The target is a DUF86 domain-containing protein from the Patescibacteria group.

Target sequence: MPLNKENLQIKLKQLEEYISDVKKMEQKPENQFIERSDTEILAERHIEKACQTALDIANHIVAENGLGTVTMYRELGFILAKENIITSDMAQKLAKIAGFRNRLVHEYATLSPKIIYQIVHQDIEDLTQFAKQIYLYLQKNV

Starting minibinder sequence: NLEDMLDNPKIDEEGMYELLDAVEDFFFEKYAKDKMSRDDYKEFSELADKLWDLFYNDGDEDEIQEVIDELKALFEEYDNQ

Modelled complex:
């Protein structure tokens, strides 16, 4: 059965929107992240949404290709890389996103401003590269 | 380095973030290169999630240290391979 390309394209558009929302925070000066603010709270929520959407895309592809039922989200990237859907480097980054995402969903947990600033300026590009690799996969196979 | 972080962990948010980032890289690399069993990678995964959960839900410092000690034991099994 071919993959449901339309559903994946919708999820990819959602991922791109969340990444764009996080990247808008790059324009904020560091002192706005050091002082607790609405900017930090919004950034944390958008980071959570971006991470979750990326993992949902990965899980969807694993399920639709009959690659098993995944019981450990940290292995999603490994499975996709073994199928040459993403690179080995991206698989490692996706494993870190899976571990980090578990942290973000705790109701009482907030990230410190320093960590949020670091994610916005350093880590969000990994999700952009993930989205690009999935687009290439969809062009070739569905 | 990861060994030093495991031997002398900083029990604060930045320290836990750095530790978990480093162990994530170490164990994924071993797993991806077929140098670590899936069962042990799953053990790592459960320990890492437990550490985050304990730290952010006001877990007892002794419980946090026990999880770090288990991560250290797992690291030592694979550091010499």
């Amino acid at each position: 059965m071919p993959l449901n390309k339309e559903n994946l394209q919708i999820k990819l558009k959602q991922l791109e929107e969340y990444i764009s929302d996080v990247k808008k925070m790059e324009q904020k000066p560091e002192n706005q992240f050091i002082e607790r603010s609405d900017t930090e709270i919004l950034a944390e929520r958008h980071i959570e949404k971006a991470c979750q959407t990326a993992l949902d895309i990965a899980n969807h592809i694993v399920a639709e290709n009959g690659l098993g039922t995944v019981t450990m989200y940290r292995e999603l990237g490994f499975i996709l890389a073994k199928e040459n859907i993403i690179t080995s480097d991206m698989a490692q980054k996706l494993a870190k996103i899976a571990g980090f995402r578990n942290r973000l969903v705790h109701e009482y947990a907030t990230l410190s401003p320093k960590i949020i600033y670091q994610i916005v300026h350093q880590d969000i590009e990994d999700l952009t590269q993930f989205a690009k690799q999935i687009y290439l996969y969809l062009q070739k196979n569905v | 380095n990861l060994e030093d972080m495991l031997d002398n962990p900083k029990i604060d948010e930045e320290g836990m973030y750095e530790l978990l980032d480093a162990v994530e890289d170490f164990f994924f690399e071993k797993y991806a290169k077929d140098k670590m069993s899936r069962d042990d990678y799953k053990e790592f995964s459960e320990l890492a999630d437990k550490l985050w959960d304990l730290f952010y839900n006001d877990g007892d410092e002794d419980e946090i240290q026990e999880v770090i000690d288990e991560l250290k034991a797992l690291f030592e099994e694979y550091d010499n391979q």

Every structure and binding outcome here is predicted by computation, and none has been measured.

Q: The starting design is our first template. What does Y41R/F44Y/S45A do in the binder's helix 3?

A: It is predicted to be severely damaging. In the template, binder Y41 and S45 both rest against target M72 and R74, S45 hydrogen-bonds to R74, and binder F44 only grazes it. The variant cannot be placed reliably. A new arginine beside target R74 may be repelled, but the three effects cannot be separated.

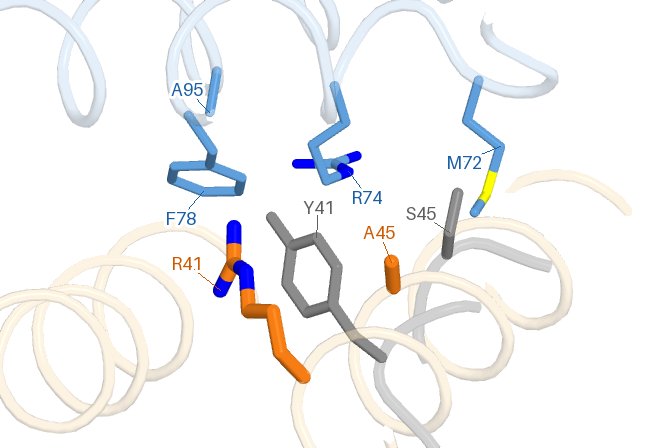
Y41R and S45A near target M72 and R74, with old side chains gray, new ones orange and target residues blue. These views use one predicted model apiece and draw its polar contacts as dashes; the text goes by what most predictions agree on, which may be fewer bonds.

Q: What about E13Q, which removes a charge from helix 2?

A: Predicted binding is unchanged, so the template stays. Binder Q13 keeps the hydrogen bond to the backbone of target S112 and adds one to that of T110, but loses touch with I115. Backbone hydrogen bonds need no charge, which may explain the even trade.

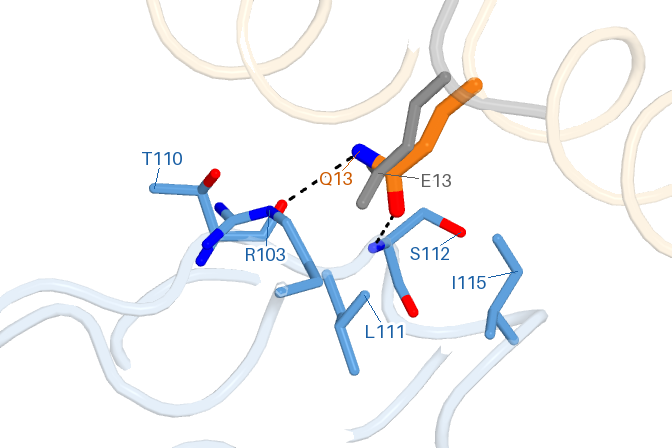
E13Q beside target T110, L111, S112 and I115.

Q: How does R38F, in helix 3, compare?

A: It ranks lower. Binder R38 hydrogen-bonds to target T71, lies against M72 and forms a salt bridge with E75. Phenylalanine touches M72 and E75 but makes neither polar interaction, which probably accounts for the drop.

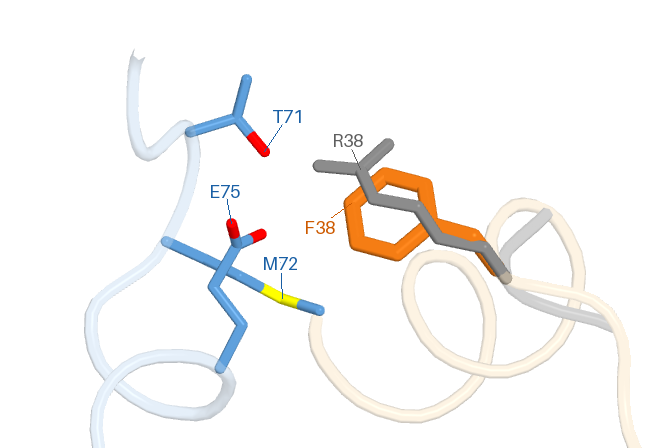
R38F with target T71, M72 and E75.

Q: What happens when Y17K/A32V/D49T changes helices 2 and 3 together?

A: Predicted binding is sharply reduced. In the template, binder Y17 covers target F100 and I115, binder A32 meets target F78, and binder D49 forms a salt bridge with target R74 and a hydrogen bond with N102. No dependable complex emerges for the variant. Losing either the ring or the acid is a plausible cause.

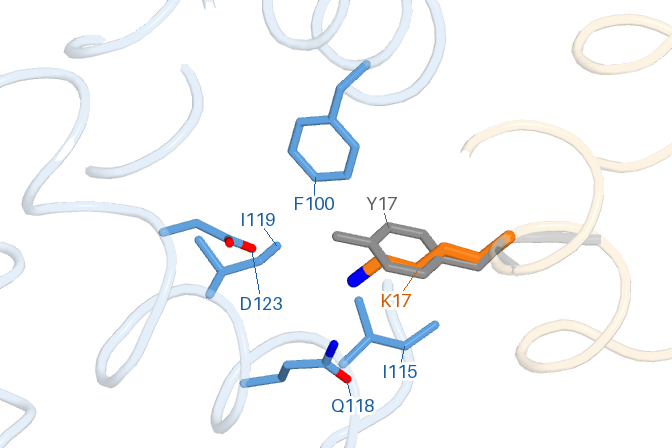
Y17K, laid onto the template's pose, near target F100, I115 and I119.

Q: And S45W alone, in helix 3?

A: It ranks far worse, with no trustworthy placement on the target. Binder S45 sits close against target M72 and R74, so tryptophan likely lacks room, besides removing a hydroxyl suited to bonding with R74.

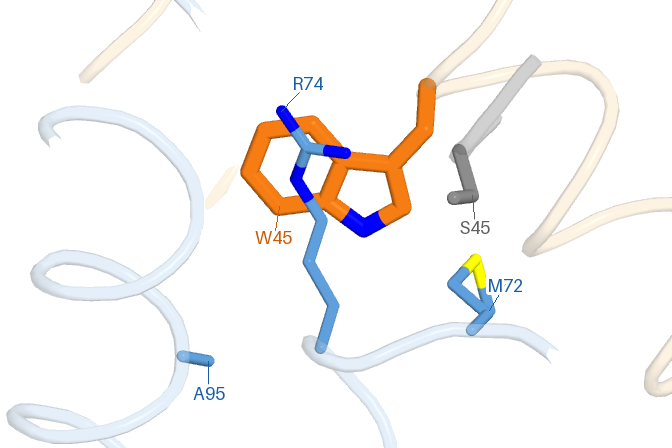
S45W beside target M72, R74 and A95.

Q: Where does Y17Q/R38K/D49H land?

A: Far lower, and the binder settles in a different pose. Binder Q17 now only brushes target T71 and M72, binder K38 faces the like charge of target K96, and binder H49 meets target E75 and F78. All three positions lose their former partners, and no single substitution can be blamed.

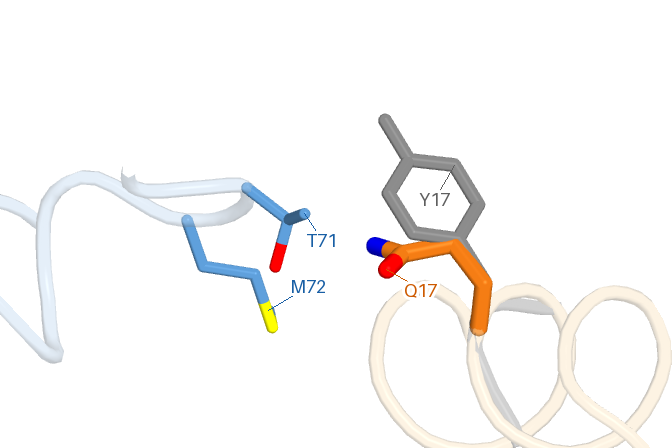
Y17Q near target T71 and M72, with the template laid onto the variant's pose.

Q: Suppose E13Q returns as part of E13Q/E24D/E61D?

A: Predicted binding is improved, and this becomes the template. Binder Q13 bonds to the backbone of target T110 and S112, this time keeping contact with I115. The shorter binder D24 retains the salt bridge to target R74, while position 61, in the binder's helix 4, has no lasting target contact. Binder E14 trades its salt bridge with target K114 for a hydrogen bond to S112. Since E13Q alone is neutral, the gain presumably involves at least one of the other substitutions.

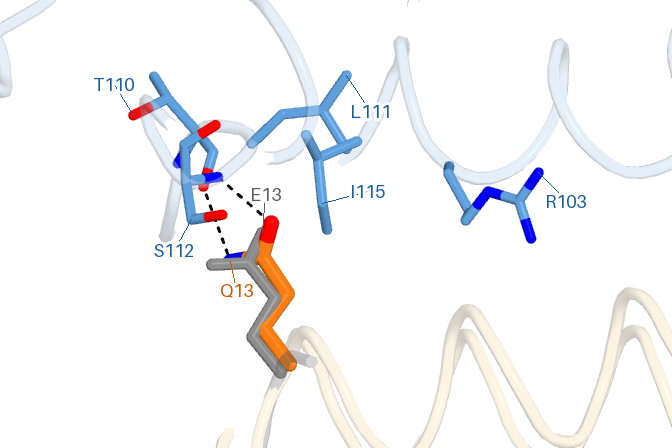
E13Q among target R103, T110, L111, S112 and I115.

Q: On this template, what does Q13F do?

A: It is predicted to be strongly damaging. Binder F13 touches only target T110, giving up the backbone hydrogen bonds and the contacts with L111, S112 and I115. This target loop seems to want a polar partner for its backbone, which a phenyl ring cannot supply.

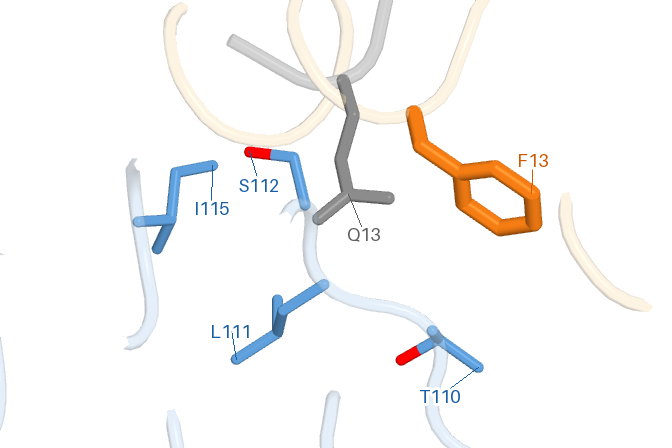
Q13F with target T110, L111, S112 and I115.

Q: How does D21K/F28W/N57H fare?

A: It ranks worse. Reversing the charge of binder D21 removes its salt bridge to target K96. Binder W28 keeps target A91, Q92 and A95 but loses F78, and binder H57 gains a contact with target H106. The broken charge pair is a reasonable suspect, though this step does not isolate it.

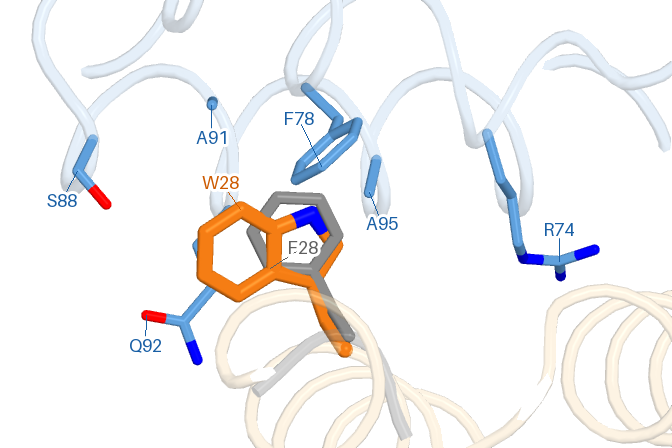
F28W near target F78, A91, Q92 and A95.

Q: Back in helix 3, what follows from S45Y?

A: Predicted binding is greatly reduced, and no reliable pose is found. Tyrosine has a hydroxyl, as serine does, but carries it beyond a bulky ring. Taken with S45W, this suggests that the space beside target M72 and R74 is too tight for aromatics.

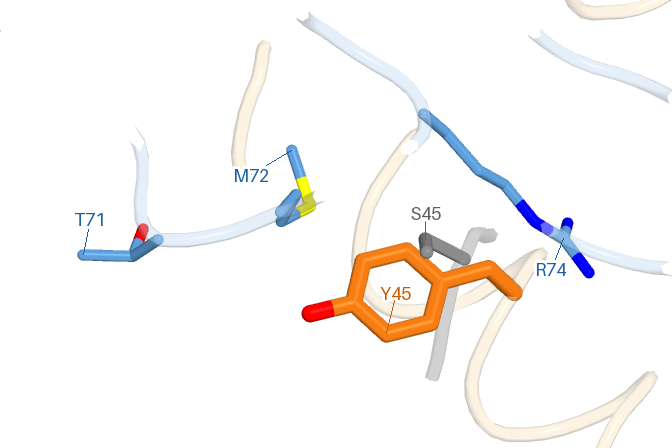
S45Y beside target T71, M72 and R74.

Q: What is the effect of Q13V/Y31I/Y56T?

A: It ranks lower. Binder V13 only skims the target loop at T110 to S112, without glutamine's hydrogen bonds. Binder I31 still meets target F78, but binder T56 loses the tyrosine's contacts with target R103 and A109. New interactions elsewhere, including a salt bridge from binder D34 to target K82, apparently do not compensate.

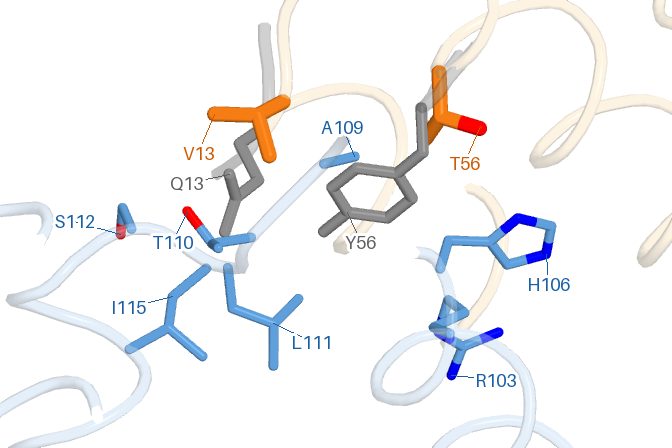
Q13V and Y56T with target R103, A109, T110, L111 and S112.

Q: What would you expect from A32R/D49K/N57L?

A: It ranks far worse, and the pose changes. Binder R32 loses target F78, binder K49 leaves target R74 and N102 to pair with target E35, and binder L57 lands on target K114. A lysine facing R74 could drive the rearrangement, although position 49 has changed only alongside others.

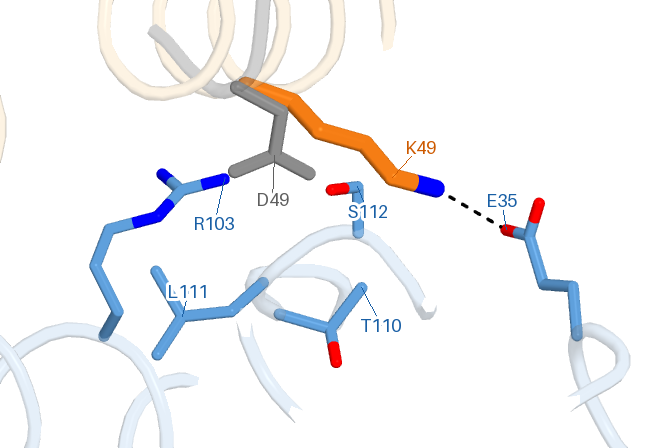
D49K near target E35, T110 and S112, with the template laid onto the variant's pose.

Q: What does D24P do in helix 2?

A: It is predicted to be highly damaging, leaving the binder without a convincing pose. Binder D24 pairs with target R74 and leans on K96. Proline removes the charge and, lacking a backbone amide hydrogen, may also distort the helix.

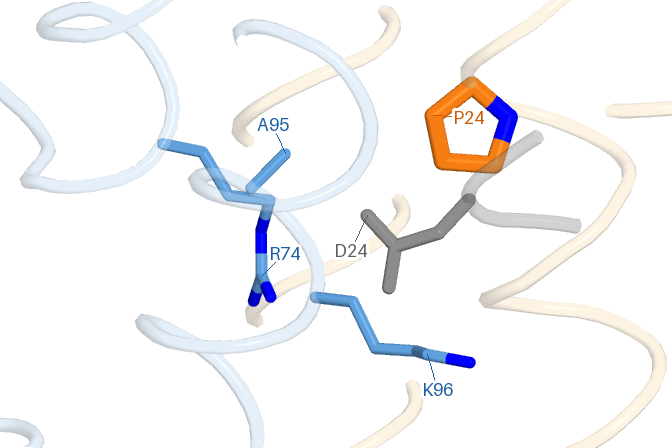
D24P with target R74, A95 and K96.

Q: And D24Y at the same position?

A: This too ranks far lower, with its placement uncertain. Tyrosine fits a helix much more readily than proline, so the simplest shared explanation is loss of the acid facing target R74. Its bulk may add to the problem.

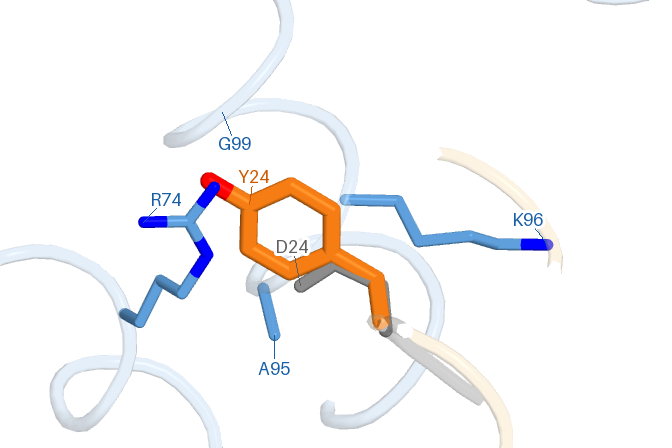
D24Y, laid onto the template's pose, near target R74, K96 and G99.

Q: How does Y17W, one aromatic for another in helix 2, turn out?

A: It is predicted to be advantageous and is carried into the template. Binder Y17 contacts target F100, R103 and I115 and hydrogen-bonds to D123. Tryptophan gives up that bond but keeps the other partners and also reaches L111 and I119. Broader coverage of this largely hydrophobic patch appears to be worth more than the hydroxyl.

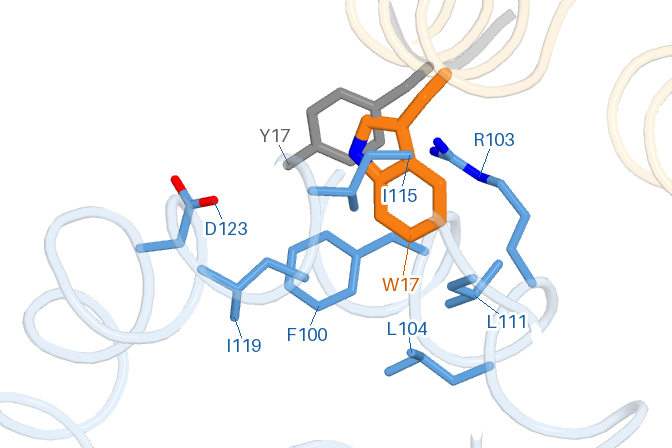
Y17W among target F100, R103, L111, I115, I119 and D123.

Q: What about Q65N, in helix 4?

A: It is predicted to be tolerated, ranking about the same, and is not kept. Neither amide makes a persistent contact with the target, so the interface probably notices little.

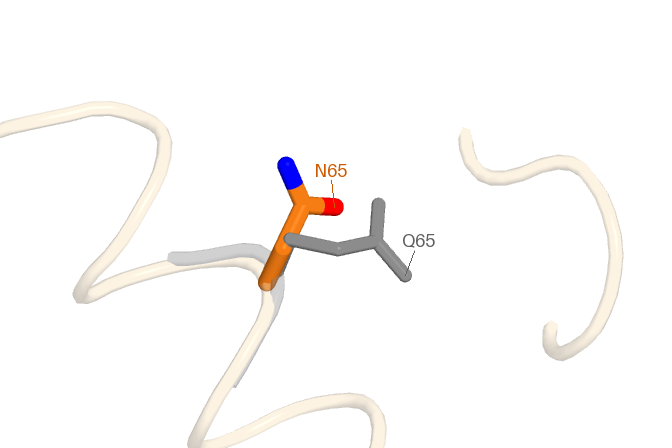
Q65N, with no target residue close enough to be drawn.

Q: What comes of A48Q, in helix 3?

A: Predicted binding is much reduced. Binder A48 hardly reaches target R74, whereas glutamine hydrogen-bonds to it. However, binder D24 loses its packing against R74, binder D25 its backbone hydrogen bond with target Q92, and binder F28 its contact with target F78. The longer side chain may win its bond by crowding an already well-fitted region.

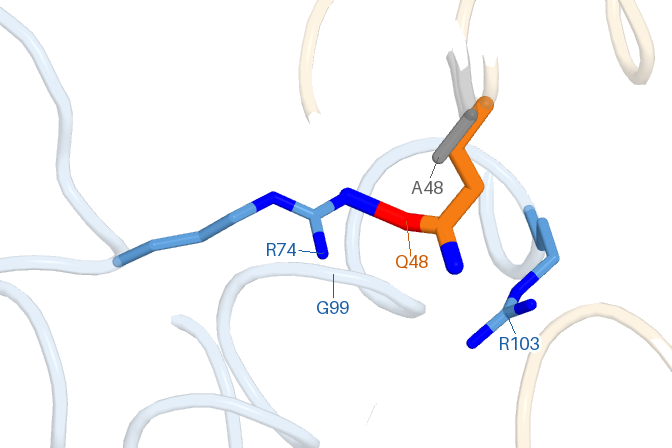
A48Q beside target R74, G99 and R103.

Q: How does F28I, in helix 2, compare with the template?

A: It ranks higher and is kept. Binder I28 lets go of target F78 and A91, holds Q92 and A95, and adds K96. Binder A32 now reaches target Q92, while binder Y41 bonds to the backbone of target R74 and binder F44 settles against that residue. Some contacts go, including a salt bridge from binder D21 to target R103. The smaller side chain may let the helices seat more snugly.

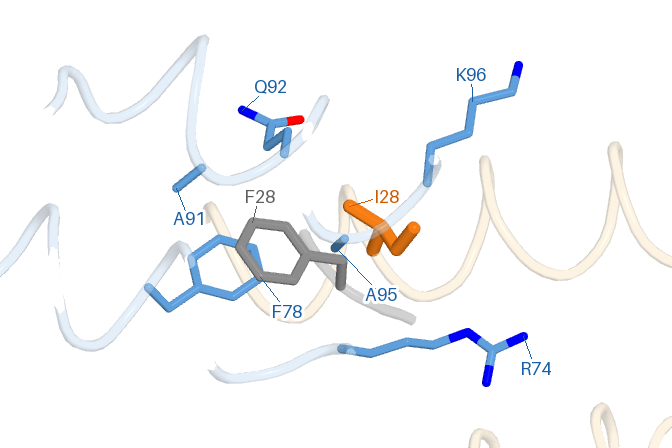
F28I with target F78, A91, Q92, A95 and K96.

The best design overall carries E13Q/Y17W/E24D/F28I/E61D and ranks far better than the start, with a confidently predicted interface.

Final sequence: NLEDMLDNPKIDQEGMWELLDAVDDFFIEKYAKDKMSRDDYKEFSELADKLWDLFYNDGDDDEIQEVIDELKALFEEYDNQ

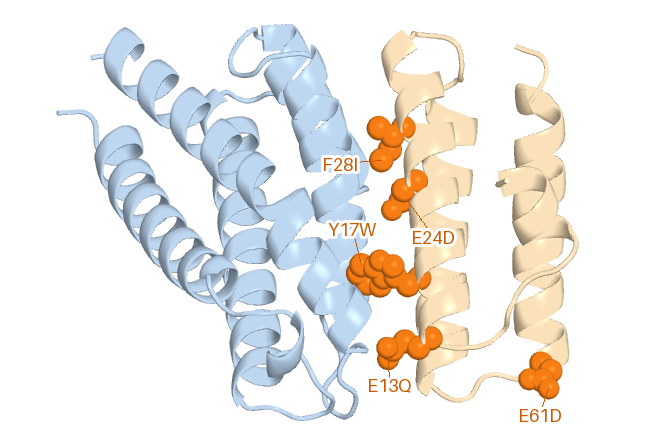
The whole final complex, with the target pale blue, the binder pale orange and side chains that differ from the start as orange spheres.

The predictions favor a binder that meets this target with helices 2 and 3. On helix 2, they favor a polar side chain at 13 that can bond to the backbone around target S112, tryptophan at 17 over target F100, L111, I115 and I119, and a compact hydrophobic residue such as isoleucine at 28. Acids at binder 21, 24 and 25 complement target K96, R74 and R103, while binder Y31 and A32 cover target F78.

On helix 3, the favored design surrounds target R74 with binder Y41 and F44, small residues at 45 and 48, and an acid at 49. Binder R38 pairs with target E75, and binder W52 and Y56 lie along the target stretch from R103 to L111.

The predictions disfavor added bulk at binder 45 or 48, phenylalanine at 13 or 38, and loss of the acid at 24. Less certainly, because those substitutions come in groups, they also argue against giving up the ring at 17 or the acids at 21 and 49.